# Designing a nanobody against a LuxR family regulator

The target is a LuxR family transcriptional regulatory protein from Nitrobacteraceae, possibly a single domain of it.

Target sequence: MNVQNHALTDRQQAVCDLLIQGLSNKEISERLGISHRTVEAHRVAVFRKYGVRNVVELVRILLSTKGEVHG

Starting nanobody, numbered sequentially along its chain: QVQLVETGGGLVQPGGSLRLSCTASGFTIDVGKMHWVRQAPGKGLEWLSSISSVLGYPSYADSVKGRFTISRDNAKNTLYLQMNSLQPDDTAVYFCARADLASDSDALAYWGQGTQVTVSS

Predicted complex (target, then binder):
């Protein structure tokens, strides 16, 4: 599982941020003013870039990486 | 009504420091990326730095890496740029900016009016 340096686009980063805050696809769509289809496309791109299958795995990687200071 | 307002520019001697602020209204800075960009007299736009929101990972252009530090305070909805070791070629108008997250373009769509930084002996 690779948590390094797959830079997200600004829109992908926004979807990632809202996913880890627990928002649904509908809530993300409304918050960002984008279609549900666009949210799902960004969601897939985020999961692929972090090598995860779902939001739980995404959160685990992001918080685990942030909390550990060894290589 | 999205608005970005930069402050903190001014005149500083070579080697000096300044801290720029960018206050956002009409949206929160805790989602997506925020950027600093500058434009020197008679030159094009130069991207300087960005910060992602939740985990706060910064990126820097090589020209400013090690001298400039981007940060944010989500409670104040404010982005910062700490600039150290300033030299005359850092003289520019400094802007904060962000993409329109609802568009299908990567372009930075929302800009402040800019703040002038002048580095001169």
């Amino acid at each position: 599982m690779n948590v390094q340096n797959h830079a997200l686009t600004d829109r992908q980063q926004a979807v990632c941020d809202l996913l880890i805050q627990g928002l649904s696809n509908k809530e993300i769509s409304e918050r960002l003013g984008i279609s549900h289809r666009t949210v799902e496309a960004h969601r897939v791109a985020v999961f692929r870039k972090y090598g995860v299958r779902n939001v739980v795995e995404l959160v685990r990687i992001l918080l685990s990486t942030k909390g550990e200071v060894h290589g | 009504q999205v608005q970005l307002v930069e402050t903190g520019g001014g005149l500083v001697q070579p080697g000096g420091s300044l801290r720029l602020s960018c206050t956002a209204s009409g949206f929160t800075i805790d989602v997506g990326k925020m950027h600093w960009v500058r434009q020197a007299p008679g030159k094009g736009l130069e991207w300087l730095s960005s910060i992602s929101s939740v985990l706060g990972y910064p990126s820097y252009a090589d020209s400013v890496k090690g001298r400039f530090t981007i940060s944010r305070d989500n409670a104040k909805n404010t982005l910062y740029l700490q600039m150290n070791s300033l030299q005359p070629d850092d003289t520019a108008v400094y802007f904060c900016a962000r993409a329109d997250l609802a568009s299908d373009s990567d372009a930075l769509a929302y800009w402040g009016q800019g703040t002038q930084v002048t580095v001169s002996s």

Every structure and binding outcome here is a prediction, with no measurement behind it.

## Design 1

What happens when the binder takes Val31→Asn and Ser103→Glu? Val31 rests on target Ala14 and Leu18, while Ser103 makes a backbone hydrogen bond to target Arg11.

The pair is predicted to diminish binding, so the starting nanobody remains the incumbent. No reliable docking emerges. Polar asparagine may suit the hydrophobic patch poorly, though either swap could be responsible.

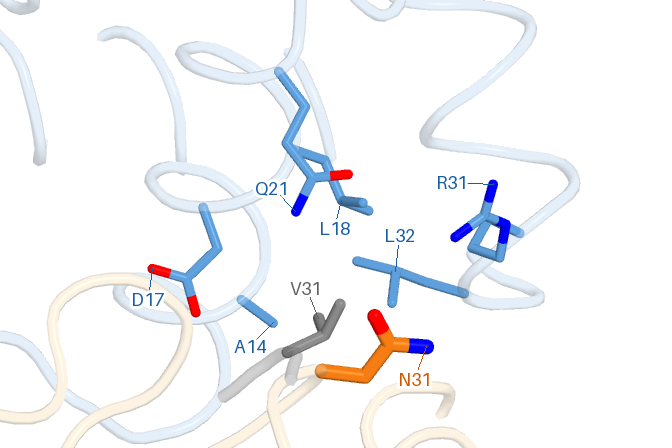
Val31→Asn laid onto the earlier pose near target Ala14 and Leu18, with the old side chain gray, the new one orange and target residues blue. Only one of the repeated predictions is pictured each time, with dashes for its possible hydrogen bonds; the text follows the consensus of the predictions, so the two can differ.

## Design 2

Does Val31→Asn fare differently alongside Tyr57→Glu and Ser103→Trp? Binder Tyr57 only grazes target Thr65 and Lys66.

This design is also inferior by the score, and its placement is uncertain. Asn31 is common to both losses, but so is the removal of Ser103.

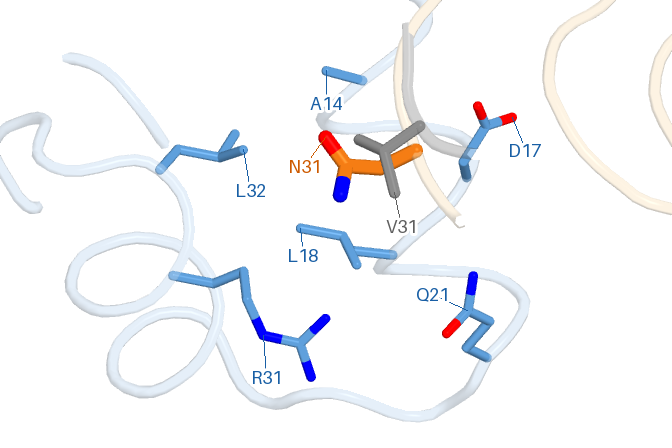
Val31→Asn beside target Ala14, Asp17 and Leu18.

## Design 3

What about Asp30→Asn, Lys33→His and His35→Arg in CDR1? Asp30 skims target Asp17 and Gln21. Lys33 hydrogen-bonds to the target's Leu8 backbone and lies against its Asp10 and Gln13, and His35 bonds to that same aspartate.

The result is a predicted loss, with no dependable pose. Rebuilding two partners of Asp10 at once may spoil their fit, despite arginine's complementary charge.

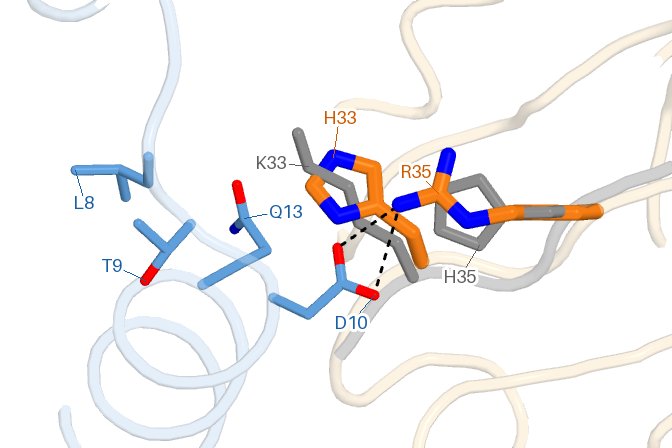
Lys33→His and His35→Arg near target Leu8, Asp10 and Gln13.

## Design 4

How do Val31→Ile and Ser105→Gln compare? The valine covers target Ala14 and Leu18, and the serine brushes target Arg11.

Predicted binding is about unchanged, and the incumbent stays. Ile31 meets target Asp17 and Leu18, while the Gln105 backbone bonds to Arg11. A somewhat larger hydrophobic side chain seems tolerable at position 31.

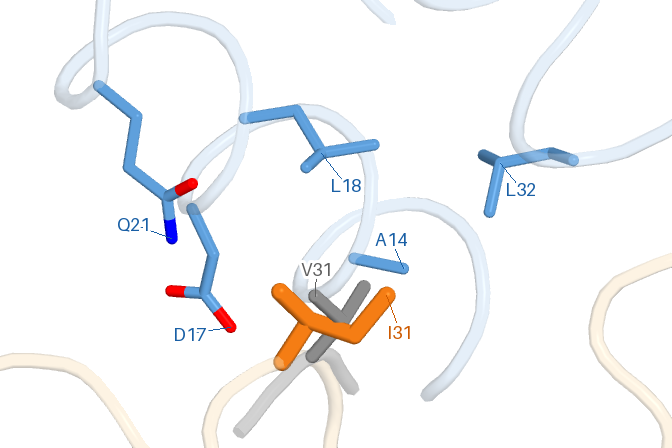
Val31→Ile beside target Ala14, Asp17 and Leu18.

## Design 5

What follows from Ser53→Thr, Leu55→Gly and Ala102→Gly? Ser53 hydrogen-bonds to target Asp17, Leu55 leans on target Leu62 and Lys66, and Ala102 lightly touches target Leu32, Gly33 and Ile34.

Together they are predicted to diminish binding, and the binder cannot be placed reliably. The glycines remove nonpolar surface and may loosen their loops.

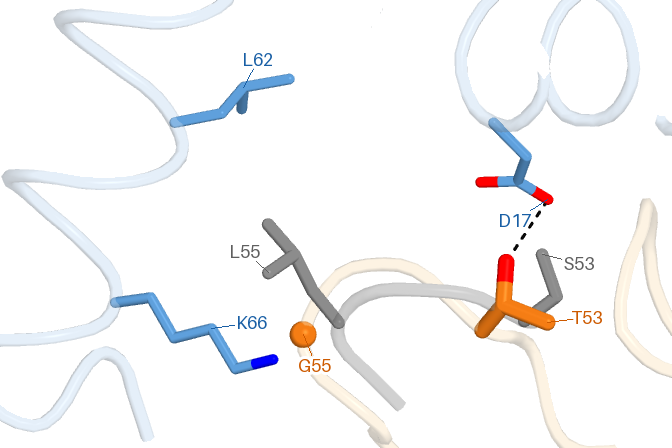
Leu55→Gly and Ser53→Thr with target Asp17, Leu62 and Lys66.

## Design 6

What does Lys33→Leu do alone, given the lysine's bond to the target's Leu8 backbone and its packing against Asp10 and Gln13?

It brings a predicted gain and becomes the incumbent. Leu33 keeps the packing without the hydrogen bond, and binder Val54 now reaches target Gln21. Perhaps lysine's bond did not repay the cost of partly burying its charge.

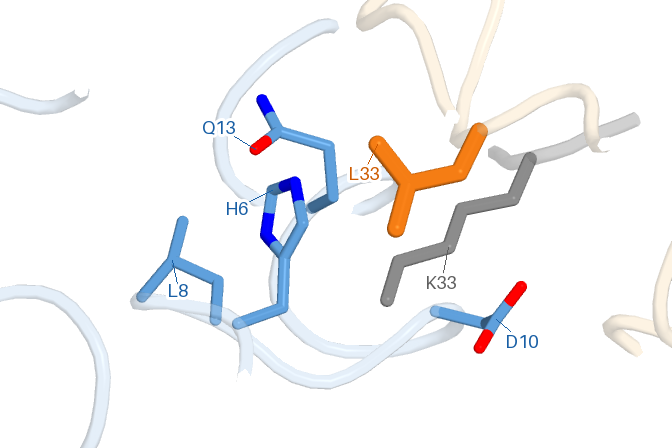
Lys33→Leu among target His6, Leu8, Asp10 and Gln13.

## Design 7

Where do Leu33→Arg, Ser52→Thr and Leu101→Phe lead? Leu33 contacts target Asp10 and Gln13, Ser52 also meets Gln13, and Leu101 sits on target Asp10, Arg11, Ala14 and Leu32.

The trio is predicted to boost binding greatly, and all three carry forward. Arg33 forms a salt bridge with target Asp10, hydrogen-bonds to Gln13 and the Leu8 backbone, and lies against His6. Thr52 and Phe101 keep their predecessors' partners.

Elsewhere, binder Thr28, Asp30 and Asp106 gain hydrogen bonds to target Arg31, Gln21 and Arg11 respectively, while binder Tyr57 eases off target Lys66. Arginine's broad, charged tip plausibly satisfies more partners than lysine's can, but this design cannot divide the credit.

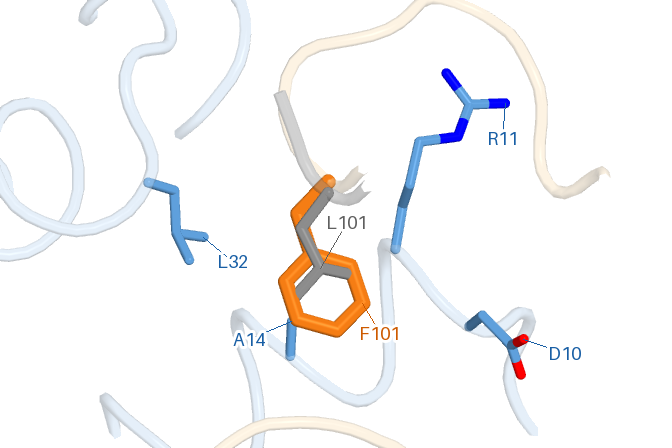
Leu101→Phe against target Asp10, Arg11, Ala14 and Leu32.

## Design 8

How does the new incumbent respond to Gly32→Val, Tyr57→Ser and Ala102→Thr? The Gly32 backbone bonds to target Asp17. Tyr57 grazes target Leu62 and Lys66, and Ala102 skims target Leu32 through Ile34.

The predicted loss is large, and no trustworthy pose results. One possibility is that position 32 lies too close to the target helix to accommodate a side chain.

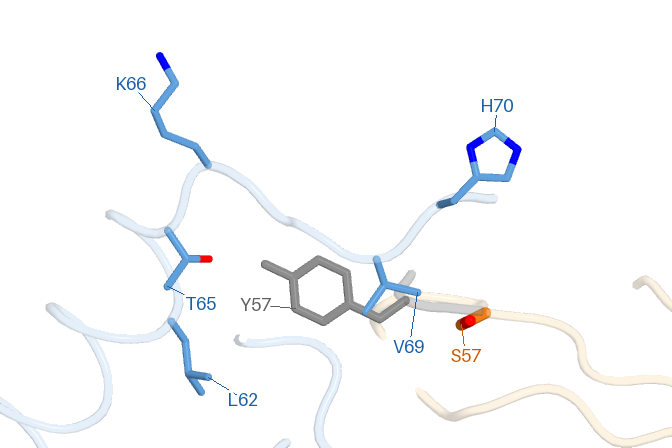
Tyr57→Ser near target Leu62, Thr65 and Lys66.

## Design 9

What if the swaps are Gly32→Arg, Ser53→Met and Pro58→Arg? Gly32 bonds to target Asp17, which Ser53 now only brushes, and Pro58 has glancing contact with target His70 and Gly71.

This design is far inferior by the score, with its docking unresolved. Long side chains at positions 32 and 53 could crowd the helix around Asp17.

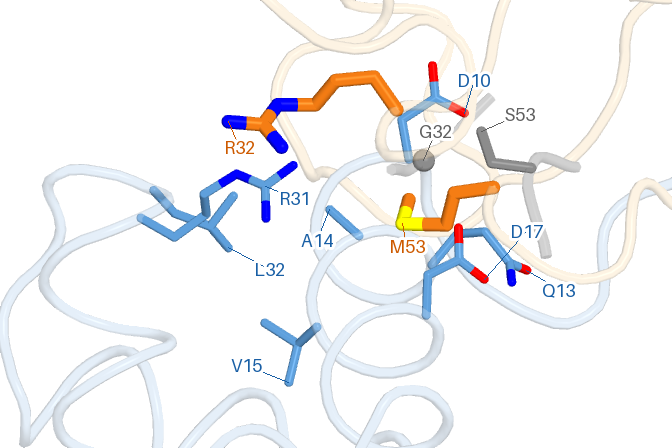
Gly32→Arg and Ser53→Met laid onto the earlier pose near target Gln13, Ala14 and Asp17.

## Design 10

What does the lone reversal Phe101→Leu show about the ring lying on target Asp10, Arg11, Ala14 and Leu32?

It is predicted to diminish binding. Leu101 misses Leu32, and binder Asp106 loses its packing and hydrogen bond with Arg11. This isolates a benefit of phenylalanine, which probably fills the site better and steadies CDR3.

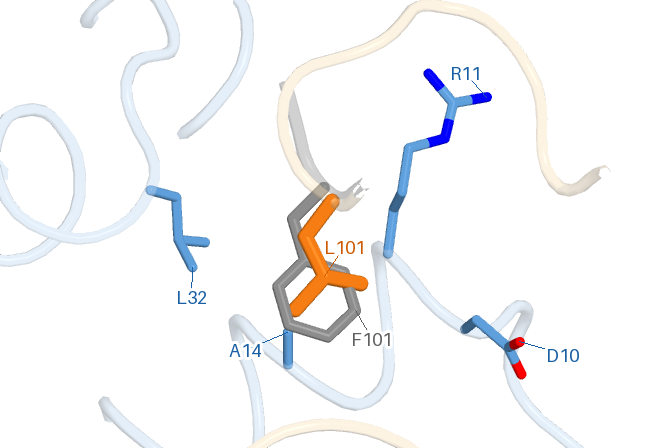
Phe101→Leu beside target Asp10, Arg11, Ala14 and Leu32.

## Design 11

What comes of Asp106→Gly? This CDR3 aspartate touches target Thr9 and engages target Arg11 through packing, a salt bridge and a hydrogen bond to its backbone.

A predicted loss follows. Gly106 makes no lasting contact, and binder Asp104 loses its backbone bond to Arg11, although Phe101 gains one. The missing charge pair and a floppier loop are both plausible causes.

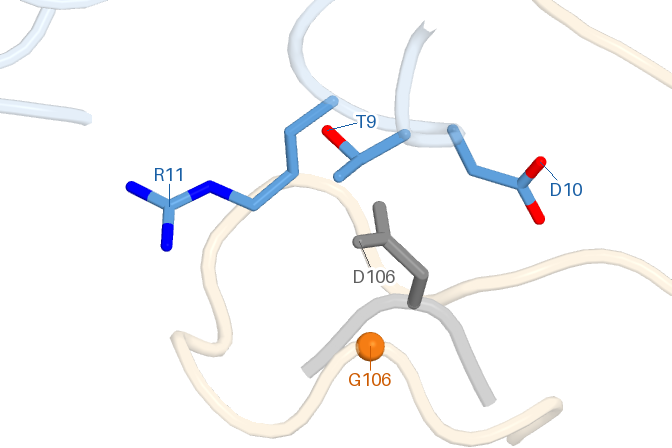
Asp106→Gly near target Thr9, Asp10 and Arg11.

## Design 12

How does Ser103→Asp play out, where the serine's backbone bonds to target Arg11?

It is inferior by the score. Asp103 keeps that bond but adds no salt bridge, and binder Asp106 loses its packing and hydrogen bond with Arg11. Another negative charge may distort this already acidic loop.

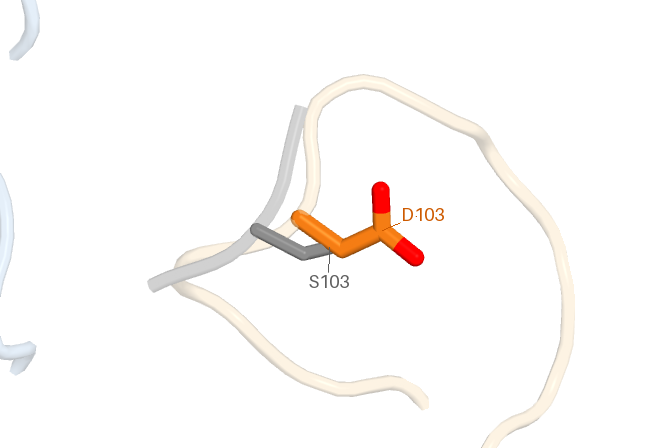
Ser103→Asp, with no target residue near enough to be drawn.

## Design 13

What do Arg33→Lys, Phe101→Leu and Ser105→Asp do together? Arg33 engages target His6, Leu8, Asp10 and Gln13, Phe101 covers the patch around target Ala14, and the Ser105 backbone bonds to target Arg11.

They are predicted to diminish binding. Lys33 retains the Leu8 bond but lacks the salt bridge, Leu101 falls short of target Leu32, and Asp105 hardly reaches Arg11. Since Phe101→Leu is unfavorable alone, the other swaps' share is unclear.

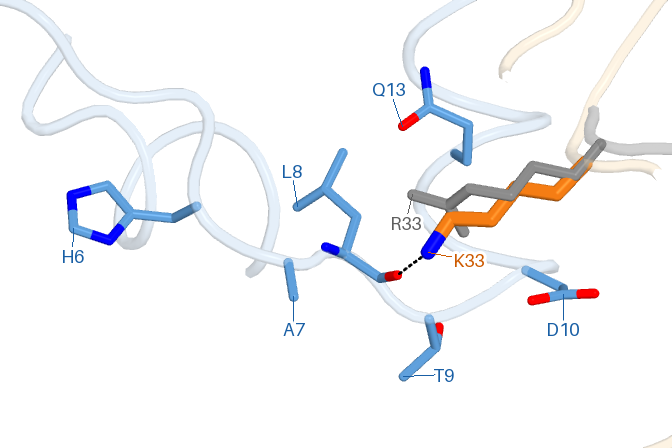
Arg33→Lys among target His6, Leu8, Asp10 and Gln13.

## Design 14

What about Gly32→Leu with Phe101→Asp? The glycine bonds to target Asp17, and the ring rests on target Asp10, Arg11, Ala14 and Leu32.

The answer is a large predicted loss, without a credible pose. Aspartate would put negative charge near Asp10 on a partly hydrophobic surface, and leucine may not fit at position 32.

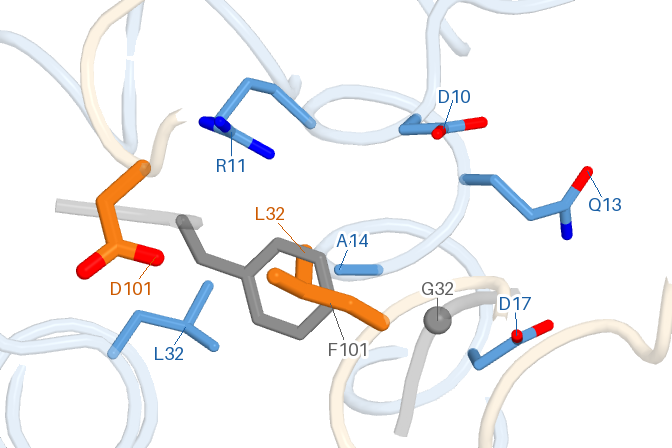
Phe101→Asp and Gly32→Leu near target Asp10, Ala14, Asp17 and Leu32.

## Design 15

How do Gly32→Met, Ser50→Tyr and Ser105→Tyr fare? The outgoing residues hydrogen-bond to target Asp17, His6 and Arg11 respectively.

They are predicted to diminish binding sharply, leaving the placement uncertain. Three small residues become bulky, so crowding is a reasonable guess.

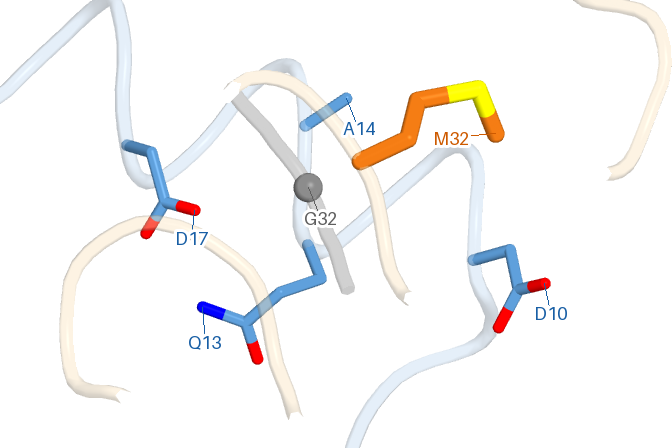
Gly32→Met beside target Gln13, Ala14 and Asp17.

## Design 16

What results from the conservative set Arg33→Lys, Asp104→Glu and Ser105→Gln? Arg33 pairs with target Asp10 and bonds to Leu8 and Gln13, while the other two bond to target Arg11 through their backbones.

The design is inferior by the score. Lys33 again lacks the salt bridge and the Gln13 bond. Gln105 keeps its bond, but Glu104 scarcely meets Arg11, and binder Asp106 sits near the like-charged target Asp10. Preserving charge is apparently not enough when shape changes.

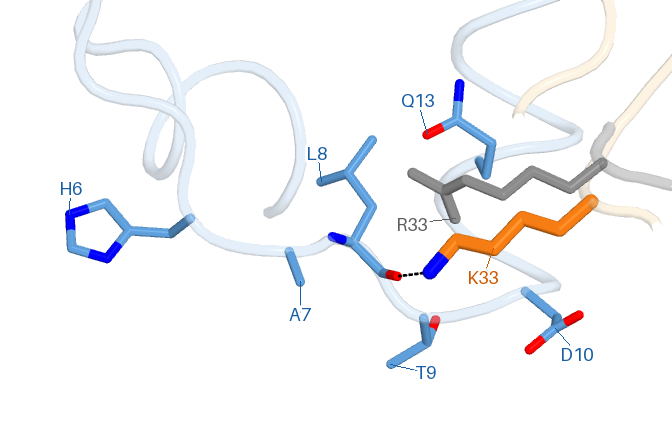
Arg33→Lys near target Leu8, Asp10 and Gln13.

## Design 17

What is the effect of Leu108→Tyr, at a CDR3 position that lightly touches target Met1 and Asp10?

It produces a large predicted loss. Tyr108 finds no stable partner. Binder Phe101 loses contact with Asp10, and binder Thr28 and Asp106 lose hydrogen bonds to target Arg31 and Arg11. The leucine may support the loop's shape in a way the larger ring cannot.

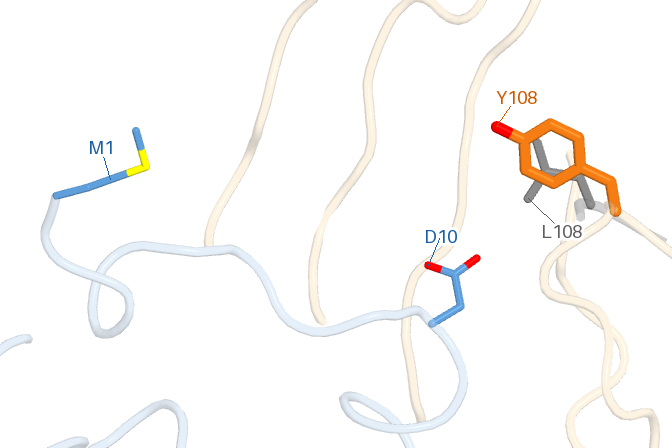
Leu108→Tyr with target Met1 and Asp10.

## Design 18

What happens with Ser53→Gly and Val54→Tyr in CDR2? Ser53 grazes target Asp17, and Val54 lies across target Asp17, Ile20 and Gln21.

The design is superior by the score and becomes the incumbent. The Gly53 backbone bonds to Asp17, Tyr54 keeps valine's partners, and binder Leu55 gains contact with Ile20. Glycine may let the loop settle closer while the ring covers more surface, though neither swap is tested alone.

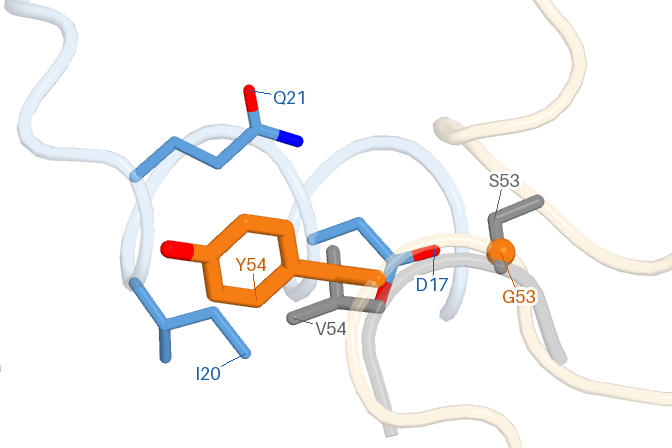
Val54→Tyr and Ser53→Gly against target Asp17, Ile20 and Gln21.

## Design 19

Where do Thr28→Glu and Asp30→Trp take the binder? Thr28 hydrogen-bonds to target Arg31, and the Asp30 backbone bonds to target Gln21.

They bring a predicted loss and are not kept. Glu28 forms a salt bridge with Arg31, and Trp30 spreads over target Asp17, Leu18 and Gln21. However, the backbone bond to Asp17 shifts from binder Gly53 to Tyr54, binder Leu55 leaves target Ile20, and Arg33 trades packing on target Gln13 for Asp10. The new contacts may come at the expense of the neighboring fit.

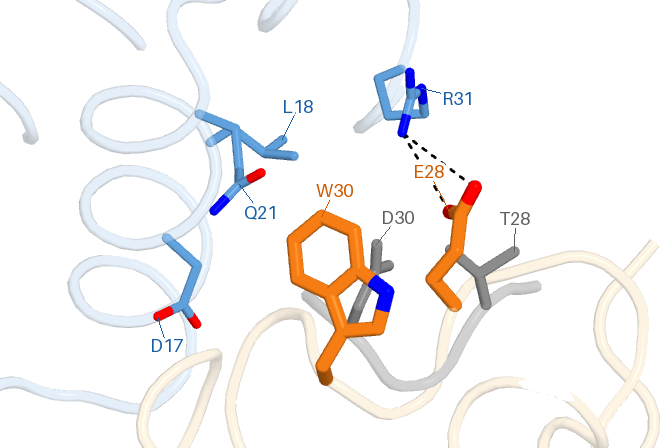
Asp30→Trp and Thr28→Glu near target Asp17, Leu18, Gln21 and Arg31.

## What this target wants from a binder

Design 18 is the best overall, far superior by the score to the start. It carries Lys33→Arg, Ser52→Thr, Ser53→Gly, Val54→Tyr and Leu101→Phe.

Final sequence: QVQLVETGGGLVQPGGSLRLSCTASGFTIDVGRMHWVRQAPGKGLEWLSSITGYLGYPSYADSVKGRFTISRDNAKNTLYLQMNSLQPDDTAVYFCARADFASDSDALAYWGQGTQVTVSS

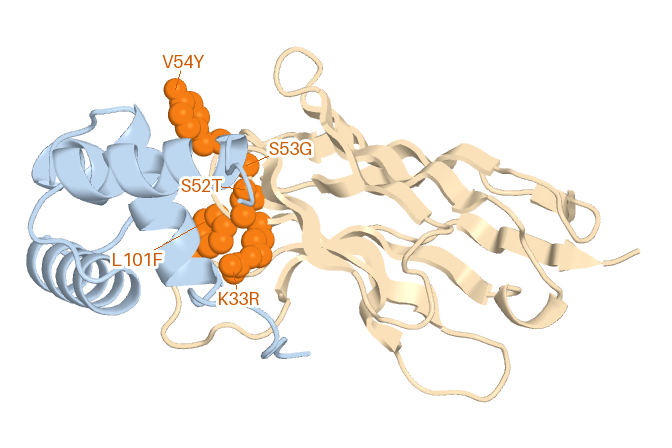
The final complex, with the target pale blue, the binder pale orange and side chains that differ from the start as orange spheres.

The predictions favor a binder that grips the target helix from Asp10 to Gln21 with well-placed charges: arginine at binder position 33 for target Asp10, and aspartate at 106 for target Arg11. They also favor phenylalanine at 101, reaching target Ala14 and Leu32, and the pairing of Gly53 with Tyr54 against target Asp17, Ile20 and Gln21. Hydrophobic side chains at binder positions 31 and 55 appear useful, on less direct evidence.

The predictions disfavor extra acid at binder position 103, tyrosine in place of Leu108, and Glu28 combined with Trp30. Every design that replaces binder Gly32 shows a large predicted loss, though always alongside other swaps, so glycine is the safest choice there.